# Substitutions in a minibinder against a bacterial DUF4265 protein

## The target and its site

The target was a bacterial DUF4265 domain-containing protein, possibly a single domain of a longer chain. The binder was a 92-residue minibinder.

Target sequence: MSEKLFFELDVEDGYPPVAEESLWVEKLDNSLLRIDNIPFYTKEVSLGDIVSYTIKDGVYYFNSIVKHSDNSTIRVVFLNKTVDIDEIYRSMEKCGCEIEKMSTTFWALSVKTLSDFEKITFKLEELESQLILDFELGKLSFEVEKSLPNT

Starting binder sequence: MLVEYEAEGSSLEIESDDGDDVYDVHLLRRSDRPLTRDEIEALVRRLAAEATGDPDLADAEIEELDALQGRFQGRRGPSYFSEVRARLVRRR

In silico complex, binder last:
Amino acid sequence: MSEKLFFELDVEDGYPPVAEESLWVEKLDNSLLRIDNIPFYTKEVSLGDIVSYTIKDGVYYFNSIVKHSDNSTIRVVFLNKTVDIDEIYRSMEKCGCEIEKMSTTFWALSVKTLSDFEKITFKLEELESQLILDFELGKLSFEVEKSLPNT
Amino acid sequence: MLVEYEAEGSSLEIESDDGDDVYDVHLLRRSDRPLTRDEIEALVRRLAAEATGDPDLADAEIEELDALQGRFQGRRGPSYFSEVRARLVRRR
Repeated sequence: MSEKLFFELDVEDGYPPVAEESLWVEKLDNSLLRIDNIPFYTKEVSLGDIVSYTIKDGVYYFNSIVKHSDNSTIRVVFLNKTVDIDEIYRSMEKCGCEIEKMSTTFWALSVKTLSDFEKITFKLEELESQLILDFELGKLSFEVEKSLPNT
Repeated sequence: MLVEYEAEGSSLEIESDDGDDVYDVHLLRRSDRPLTRDEIEALVRRLAAEATGDPDLADAEIEELDALQGRFQGRRGPSYFSEVRARLVRRR
């Protein structure tokens, strides 16, 4: 049975546009939850993380991560409509990421491995330099986070 | 009609049926600060008029406007984006 887990968001300057984000979760034995979709706003979790929760008025709220998945989250917004956005979508999927769309132009990506993360961010950096899109990193896996330079 | 138009920092798509006074606009804008609602509305009207060559769109009634705005933290500091969907009605 699918449940929703709520995350409080830090709204600054009108962004994000909502104070809470809900994610689908899978209930596990032992009263833990596994994150079952890719976050668009929260930076606290990624797809597949196993988490604890609290209950307030019958609503589940995020408490803490119990076990980190290998997934890393990336968010993308397109700034240019003259490019073939569908071709870019297919190109990113071929690199091994899972993609959820908030809109045609606002995406959340989940990436399982460091190798795929490096391929995807290389492509995203090229597109960013051309002003086709912006991207930012959400919660990263330990392996990916360890690989990033201190800059 | 379907027109795609780019001006510095903005990418706009505008669509209408022939002879119709109603225009559907999809605007993507990057900026170095958040835009106000008034700034978004002015930008939509100006770019619609420029894209179509129809100066009457600079005074169009905005029947609907939905704006998704955000801030991404990039390597060069924050960047702001706006994705706007609007419906313009040309005055007769």

The site included a target strand carrying Arg75 to Phe78, the following loop from Leu79 to Thr82, and another strand carrying Asp134 to Glu136. Tyr15, Thr105 and Phe106 lay nearby. The binder faced this mixed hydrophobic and charged surface mainly with its own strands.

All structures and outcomes here were computed, and none was measured in a laboratory. Each round altered the baseline, meaning the best design up to that point.

## Round 1: R30L + F72R

Binder Arg30 lay against target Leu79 and formed a salt bridge with Asp134, while binder Phe72 nestled among target residues Arg75 to Val77 and Asp134 to Glu136. Against the baseline, R30L + F72R was predicted to leave a poorer binder. No reliable pose emerged. Losing the salt bridge or placing a positive charge near target Arg75 could each have contributed.

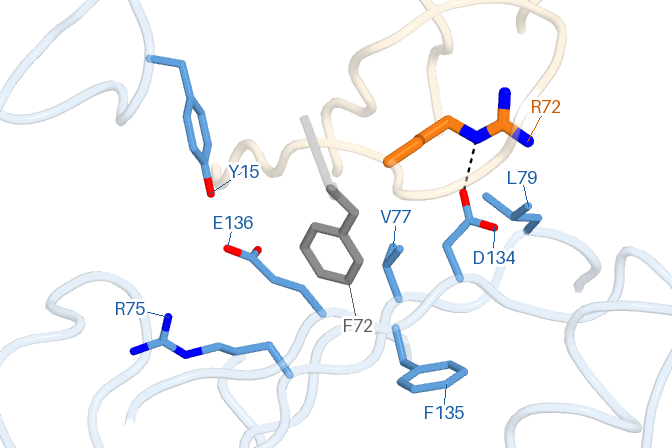
F72R near target Arg75, Val77 and Phe135, with the old side chain in gray, the new one in orange and target residues in blue. These views use one predicted model apiece and draw its polar contacts as dashes; only those that persist from model to model count as bonds in the text.

## Round 2: R30L + L68W

R30L returned, again removing the bridge to target Asp134, alongside a substitution at binder Leu68, which touched target Phe106. Following this pair, the binder was expected to bind more weakly. Its placement was uncertain. Tryptophan may have been too bulky, although R30L, common to both rounds, could also account for the decline.

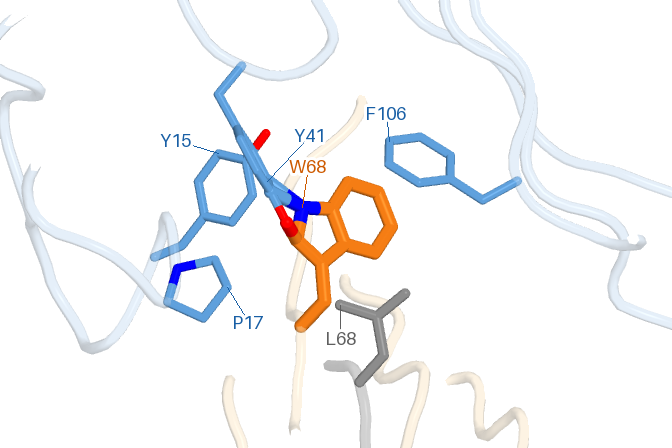
L68W with target Tyr15, Pro17, Tyr41 and Phe106.

## Round 3: S11K + F72Y

Binder Ser11 hydrogen-bonded to the backbone of target Lys81, and Phe72 sat against target Val77 and Phe135. With S11K + F72Y in place, the binder appeared in the prediction to underperform the baseline. The complex could not be modelled with confidence. Lysine might have been repelled by target Lys81, and the tyrosine hydroxyl might have lacked room or a partner.

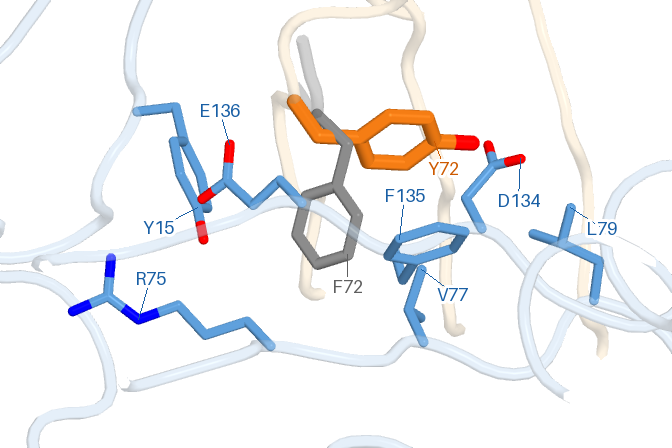
F72Y, overlaid on the earlier design's pose, near target Arg75, Val77 and Phe135.

## Round 4: E13Y + L28W

Binder Glu13 formed a salt bridge with target Lys81, and binder Leu28 rested on Leu79, Lys81 and Thr105. The modelled complex bearing E13Y + L28W was likely looser than the baseline's. No dependable arrangement was found, perhaps because a charge pair vanished as two large rings crowded the same loop.

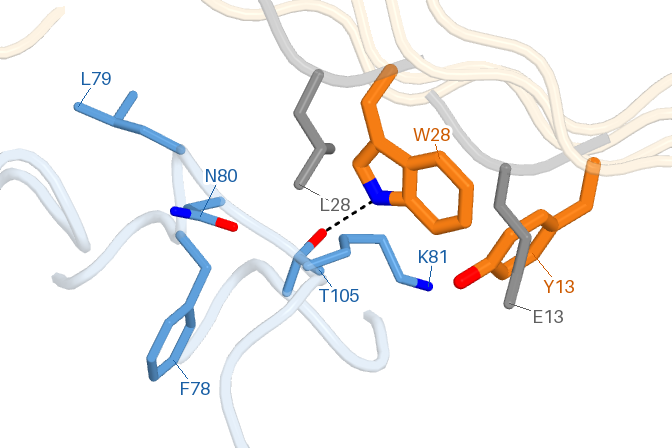
L28W and E13Y beside target Phe78 to Lys81 and Thr105.

## Round 5: H26D + G70Y

Binder His26 leaned on target Lys81 and hydrogen-bonded to it, whereas binder Gly70 only grazed target Tyr15. Making H26D + G70Y was predicted to worsen binding. The pose was unresolved. Aspartate offered a complementary charge but little packing surface, and tyrosine may not have fitted the space left by glycine.

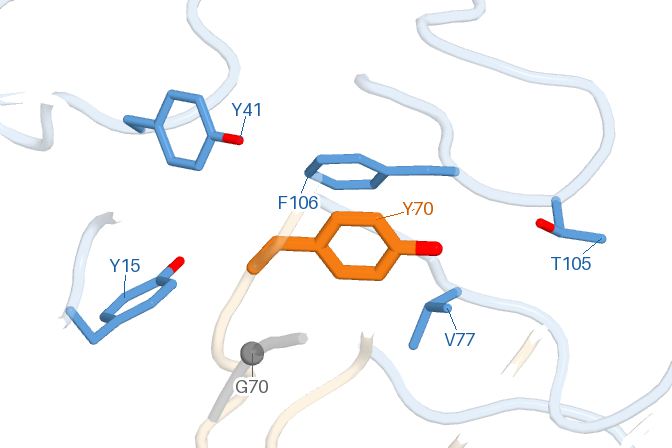
G70Y among target Tyr15, Tyr41, Val77, Thr105 and Phe106.

## Round 6: E83K

Binder Glu83, on the fifth strand, hydrogen-bonded to target Ser103 and Thr105. Against the baseline, E83K was predicted to give a weaker binder, with no trustworthy pose. Lysine cannot accept hydrogen bonds as glutamate does, and its long, charged side chain probably suited this spot poorly.

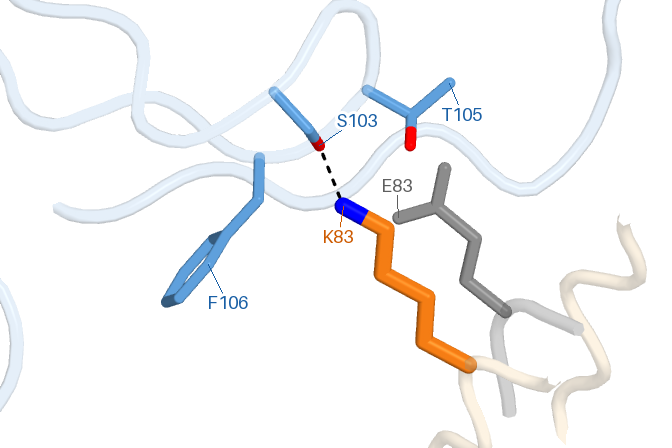
E83K with target Ser103, Thr105 and Phe106.

## Round 7: E83H

The same Glu83, bonded to target Ser103 and Thr105, became histidine. Following E83H, the binder was computed to bind far more strongly, and this design became the baseline.

His83 kept a hydrogen bond to target Thr105, made another to the backbone of Phe78, and packed against Val77 and Thr105. Binder Leu28 also gained contact with target Phe78. A compact, largely neutral ring that could both pack and hydrogen-bond apparently suited this partly hydrophobic spot better than either charged side chain.

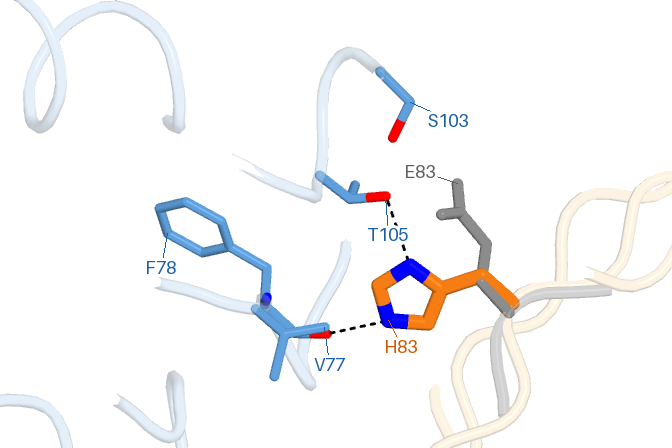
E83H with target Val77, Phe78, Ser103 and Thr105.

## Round 8: P34R + G74K

Both positions lay in binder loops. Pro34 had no lasting target contact, and Gly74 merely brushed target Phe135. With P34R + G74K in place, the binder was predicted to outbind the baseline, and both were carried forward.

Arg34 lay against target Asp13 and hydrogen-bonded to its backbone. Lys74 formed salt bridges with target Glu128 and Asp134 and bonded to the backbone of Phe135. Binder Arg30 lost its own bridge to Asp134, and some packing by binder Glu13 and Phe72 disappeared. Reaching the acidic edges of the site probably outweighed those losses, though neither substitution was tested alone.

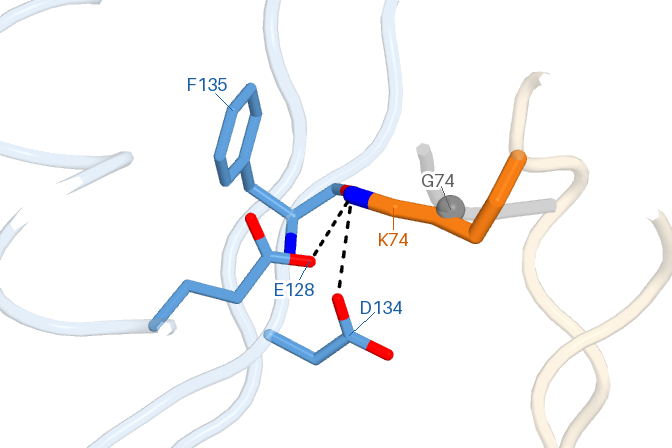
G74K with target Glu128, Asp134 and Phe135.

## Round 9: R30N + F81L

Binder Arg30 still touched target Leu79, and binder Phe81 rested on target Tyr15 and Val77. The predicted complex bearing R30N + F81L was likely much looser than the baseline's. It had no convincing pose. Both replacements were smaller and may have left hydrophobic surface uncovered.

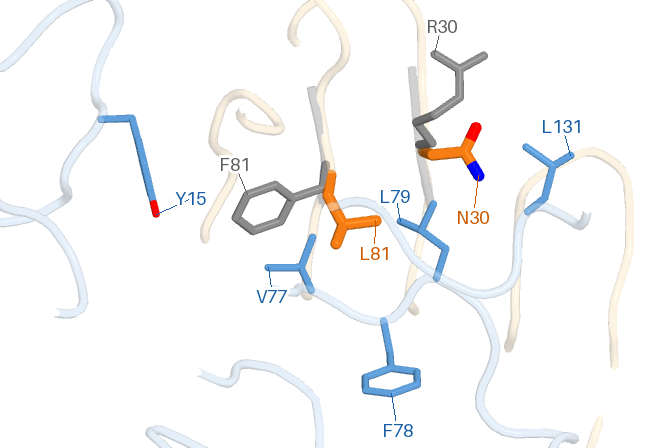
F81L and R30N, overlaid on the earlier design's pose, near target Tyr15, Val77 and Leu79.

## Round 10: S11E + K74S

Binder Ser11 touched target Asn80 and bonded to the Lys81 backbone, while Lys74 bridged target Glu128 and Asp134. Making S11E + K74S was expected to worsen binding greatly.

Glu11 lay against target Lys81 and Thr82 without the backbone hydrogen bond, and Ser74 hardly reached the acidic pair. Binder Phe72 regained contact with target Phe106. The missing polar interactions were the likely cause, though the two positions' shares were unknown.

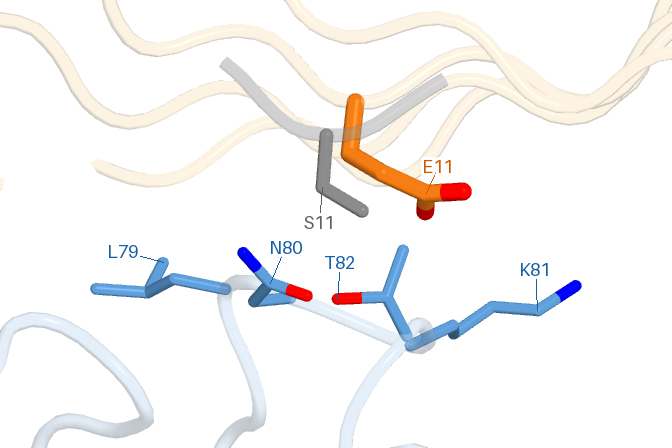
S11E beside target Leu79 to Thr82.

## Round 11: F81R + H83Q

Binder Phe81 and His83 both covered target Val77, with His83 also bonding to Thr105 and the Phe78 backbone. Against the baseline, F81R + H83Q was predicted to leave a far poorer binder. No clear binding mode remained. Exchanging both rings for flexible polar chains plausibly undid the packing around Val77.

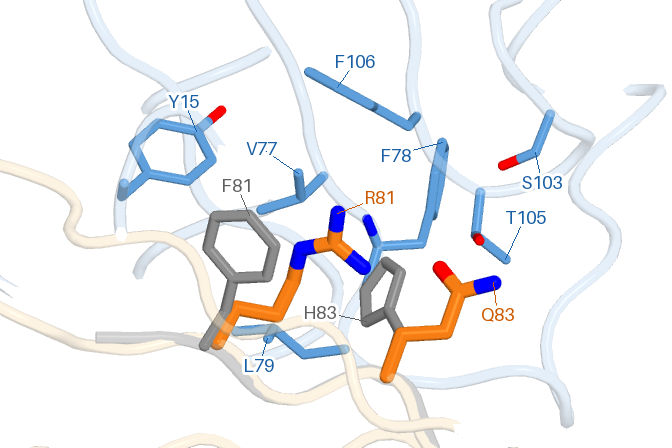
F81R and H83Q, overlaid on the earlier design's pose, near target Tyr15, Val77, Phe78 and Thr105.

## Round 12: E6A + E8P + R71V

Binder Glu6 hydrogen-bonded to target Asn80 and Thr82, binder Glu8 had no persistent contact, and binder Arg71 formed a salt bridge with target Glu12. Following these substitutions, the binder was predicted to bind more strongly, and all three entered the baseline.

Ala6 packed on target Thr82, while Pro8 and Val71 only skimmed target Leu131 and Tyr15, respectively. Binder Ser10 gained a backbone-to-backbone hydrogen bond with target Leu79 and binder Glu4 touched Thr82, while binder Gln73 lost its backbone bond to target Glu136. The new side-chain contacts explained little. Proline may have stiffened its loop and helped align the following strand with the target.

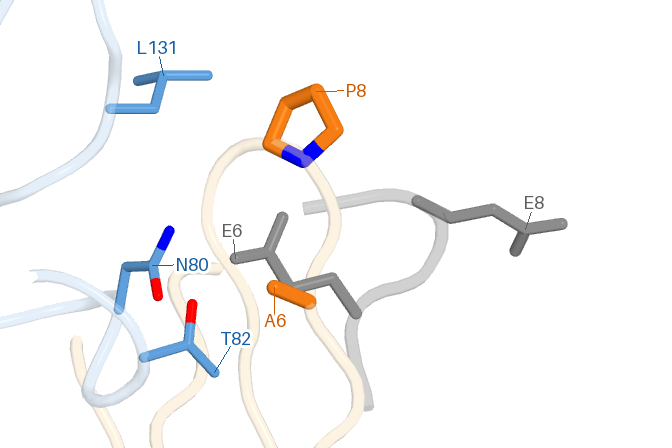
E6A and E8P with target Asn80, Thr82 and Leu131.

## Round 13: Q73E

Binder Gln73 now made only marginal contact with target Glu136. With Q73E in place, the binder appeared to roughly match the baseline in predicted binding, and the substitution was not kept. Glu73 restored the backbone bond to Glu136, but binder Arg76 lost a salt bridge with target Glu128. These effects may have cancelled.

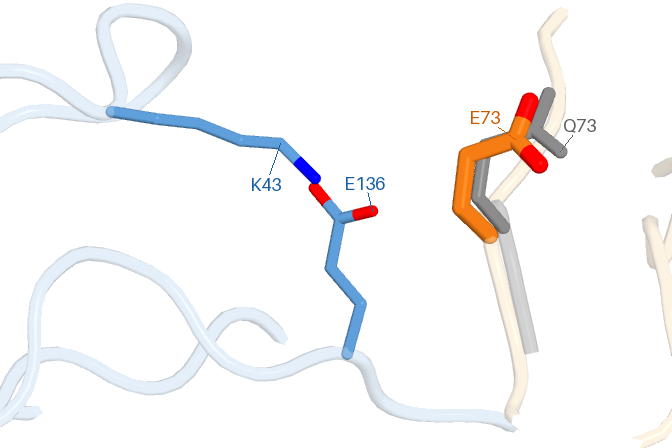
Q73E with target Lys43 and Glu136.

## Round 14: L28M + F81K

Binder Leu28 fitted against target Phe78 to Lys81 and Thr105, and binder Phe81 covered Tyr15 and Val77. The computed complex bearing L28M + F81K was likely far looser than the baseline's. Its geometry was uncertain. A charge on the hydrophobic patch was a plausible cause, though methionine may also have fitted less well than branched leucine.

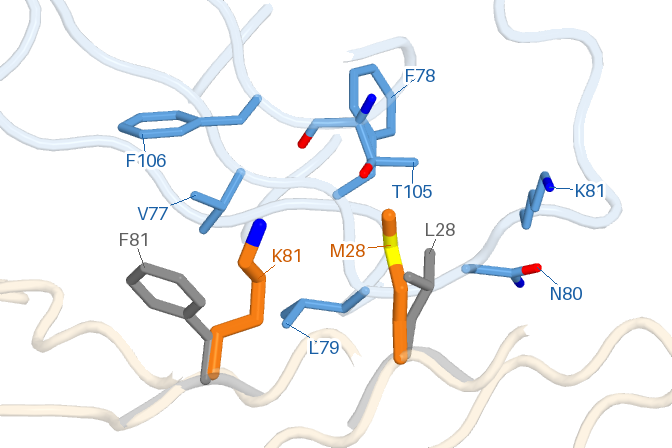
L28M and F81K, overlaid on the earlier design's pose, near target Val77 to Lys81 and Thr105.

## Round 15: S11Y + L28F

Binder Ser11 and Leu28 both met the target loop around Lys81, the serine bonding to its backbone. Making S11Y + L28F was predicted to give much worse binding.

Tyr11 spread over target Asn80 to Thr82 without that bond, and Phe28 kept the loop contacts but missed Phe78 and Thr105. The backbone bond between binder Ser10 and target Leu79 disappeared, as did packing by binder Glu4 and Ala6, despite contacts regained by binder Phe72 and Gln73. The larger rings probably held the binder's strands away from the loop.

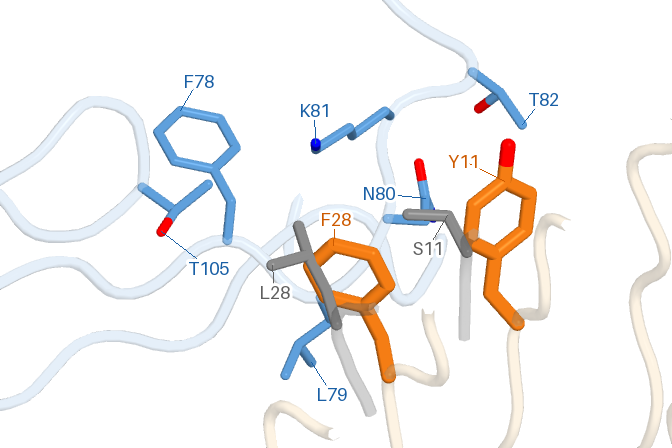
L28F and S11Y beside target Phe78 to Thr82 and Thr105.

## Round 16: F72S + S79E

Binder Phe72 spanned the target strands carrying Val77 and Phe135, and binder Ser79 hydrogen-bonded to target Asp134. Against the baseline, F72S + S79E was predicted to leave a much weaker binder, which could not be placed reliably. Serine presumably left a cavity, and glutamate may have been repelled by Asp134.

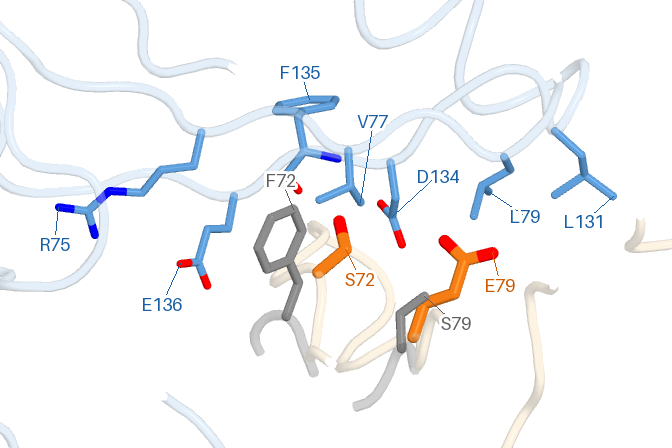
F72S and S79E, overlaid on the earlier design's pose, near target Arg75, Val77, Asp134 and Phe135.

## Round 17: H26E + F81V

Binder His26 packed and hydrogen-bonded with target Lys81, while binder Phe81 lay on Tyr15 and Val77. Following H26E + F81V, the binder was expected to bind far more weakly.

Glu26 formed a salt bridge with target Lys81, and Val81 touched Val77 and Leu79 but not Tyr15. Among other shifts, binder Leu28 lost target Phe78 and binder Ser10 lost its backbone bond to Leu79. The new charge pair apparently could not make up for removing both rings.

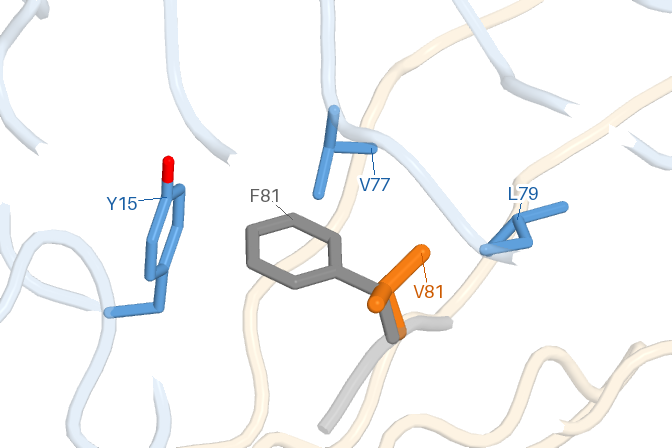
F81V with target Tyr15, Val77 and Leu79.

## Round 18: L12I + S82M

Neither binder Leu12, on the second strand, nor Ser82, on the fifth, made sustained contact with the target. With L12I + S82M in place, the binder was predicted to outbind the baseline, and both were kept.

The new side chains also stayed clear of the target. However, binder Ser11 gained a backbone-to-backbone bond with target Leu79, Arg30 reached target Leu131 and Arg34 reached target Gly14, while binder Glu4 left Thr82. Any benefit was probably indirect, perhaps through better packing within the binder.

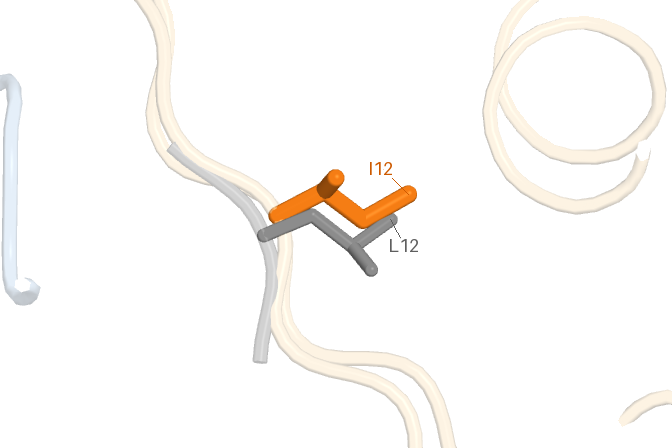
L12I, with no target residue close enough to be drawn.

## The resulting design

The best design came from round 18 and carried E6A + E8P + L12I + P34R + R71V + G74K + S82M + E83H. It was predicted to bind far better than the starting binder, with a confidently modelled interface.

Final binder sequence: MLVEYAAPGSSIEIESDDGDDVYDVHLLRRSDRRLTRDEIEALVRRLAAEATGDPDLADAEIEELDALQGVFQKRRGPSYFMHVRARLVRRR

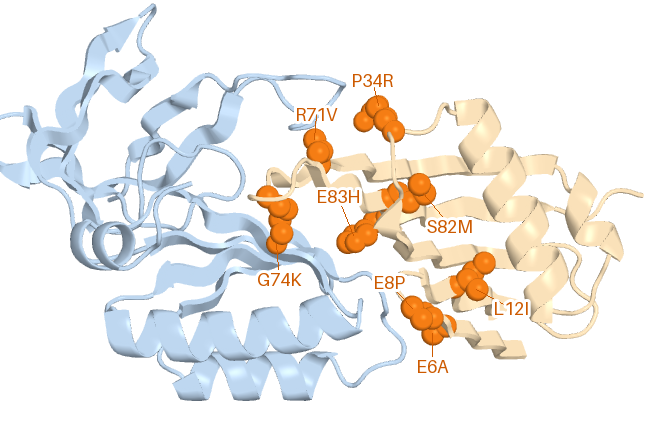
The whole final complex, with the target in pale blue, the binder in pale orange and side chains differing from the start as orange spheres.

## What this target wants from a binder

The predictions favored rings around target Val77: binder Phe72 reaching toward Phe135, Phe81 covering Tyr15, and His83 bonding to Thr105 and the Phe78 backbone. Histidine at 83 had the clearest support because it was tested alone. Every variant replacing Phe72 or Phe81 fared worse, although each carried a second substitution.

Along target Leu79 to Thr82, the predictions favored a close fit, with backbone hydrogen bonds from binder Ser10 and Ser11, leucine at 28 and histidine at 26. At the acidic edges they favored long basic side chains, namely binder Lys74 facing Glu128 and Asp134 and Arg34 beside Asp13. Binder Ser79 supplied a small hydrogen-bonding partner for Asp134, and Arg30 covered Leu79 and Leu131.

Subject to the same caution about paired substitutions, the predictions argued against larger side chains at binder positions 11 and 28, acids at 26 and 79, shorter residues at 30 and 74, and charges at 72, 81 and 83.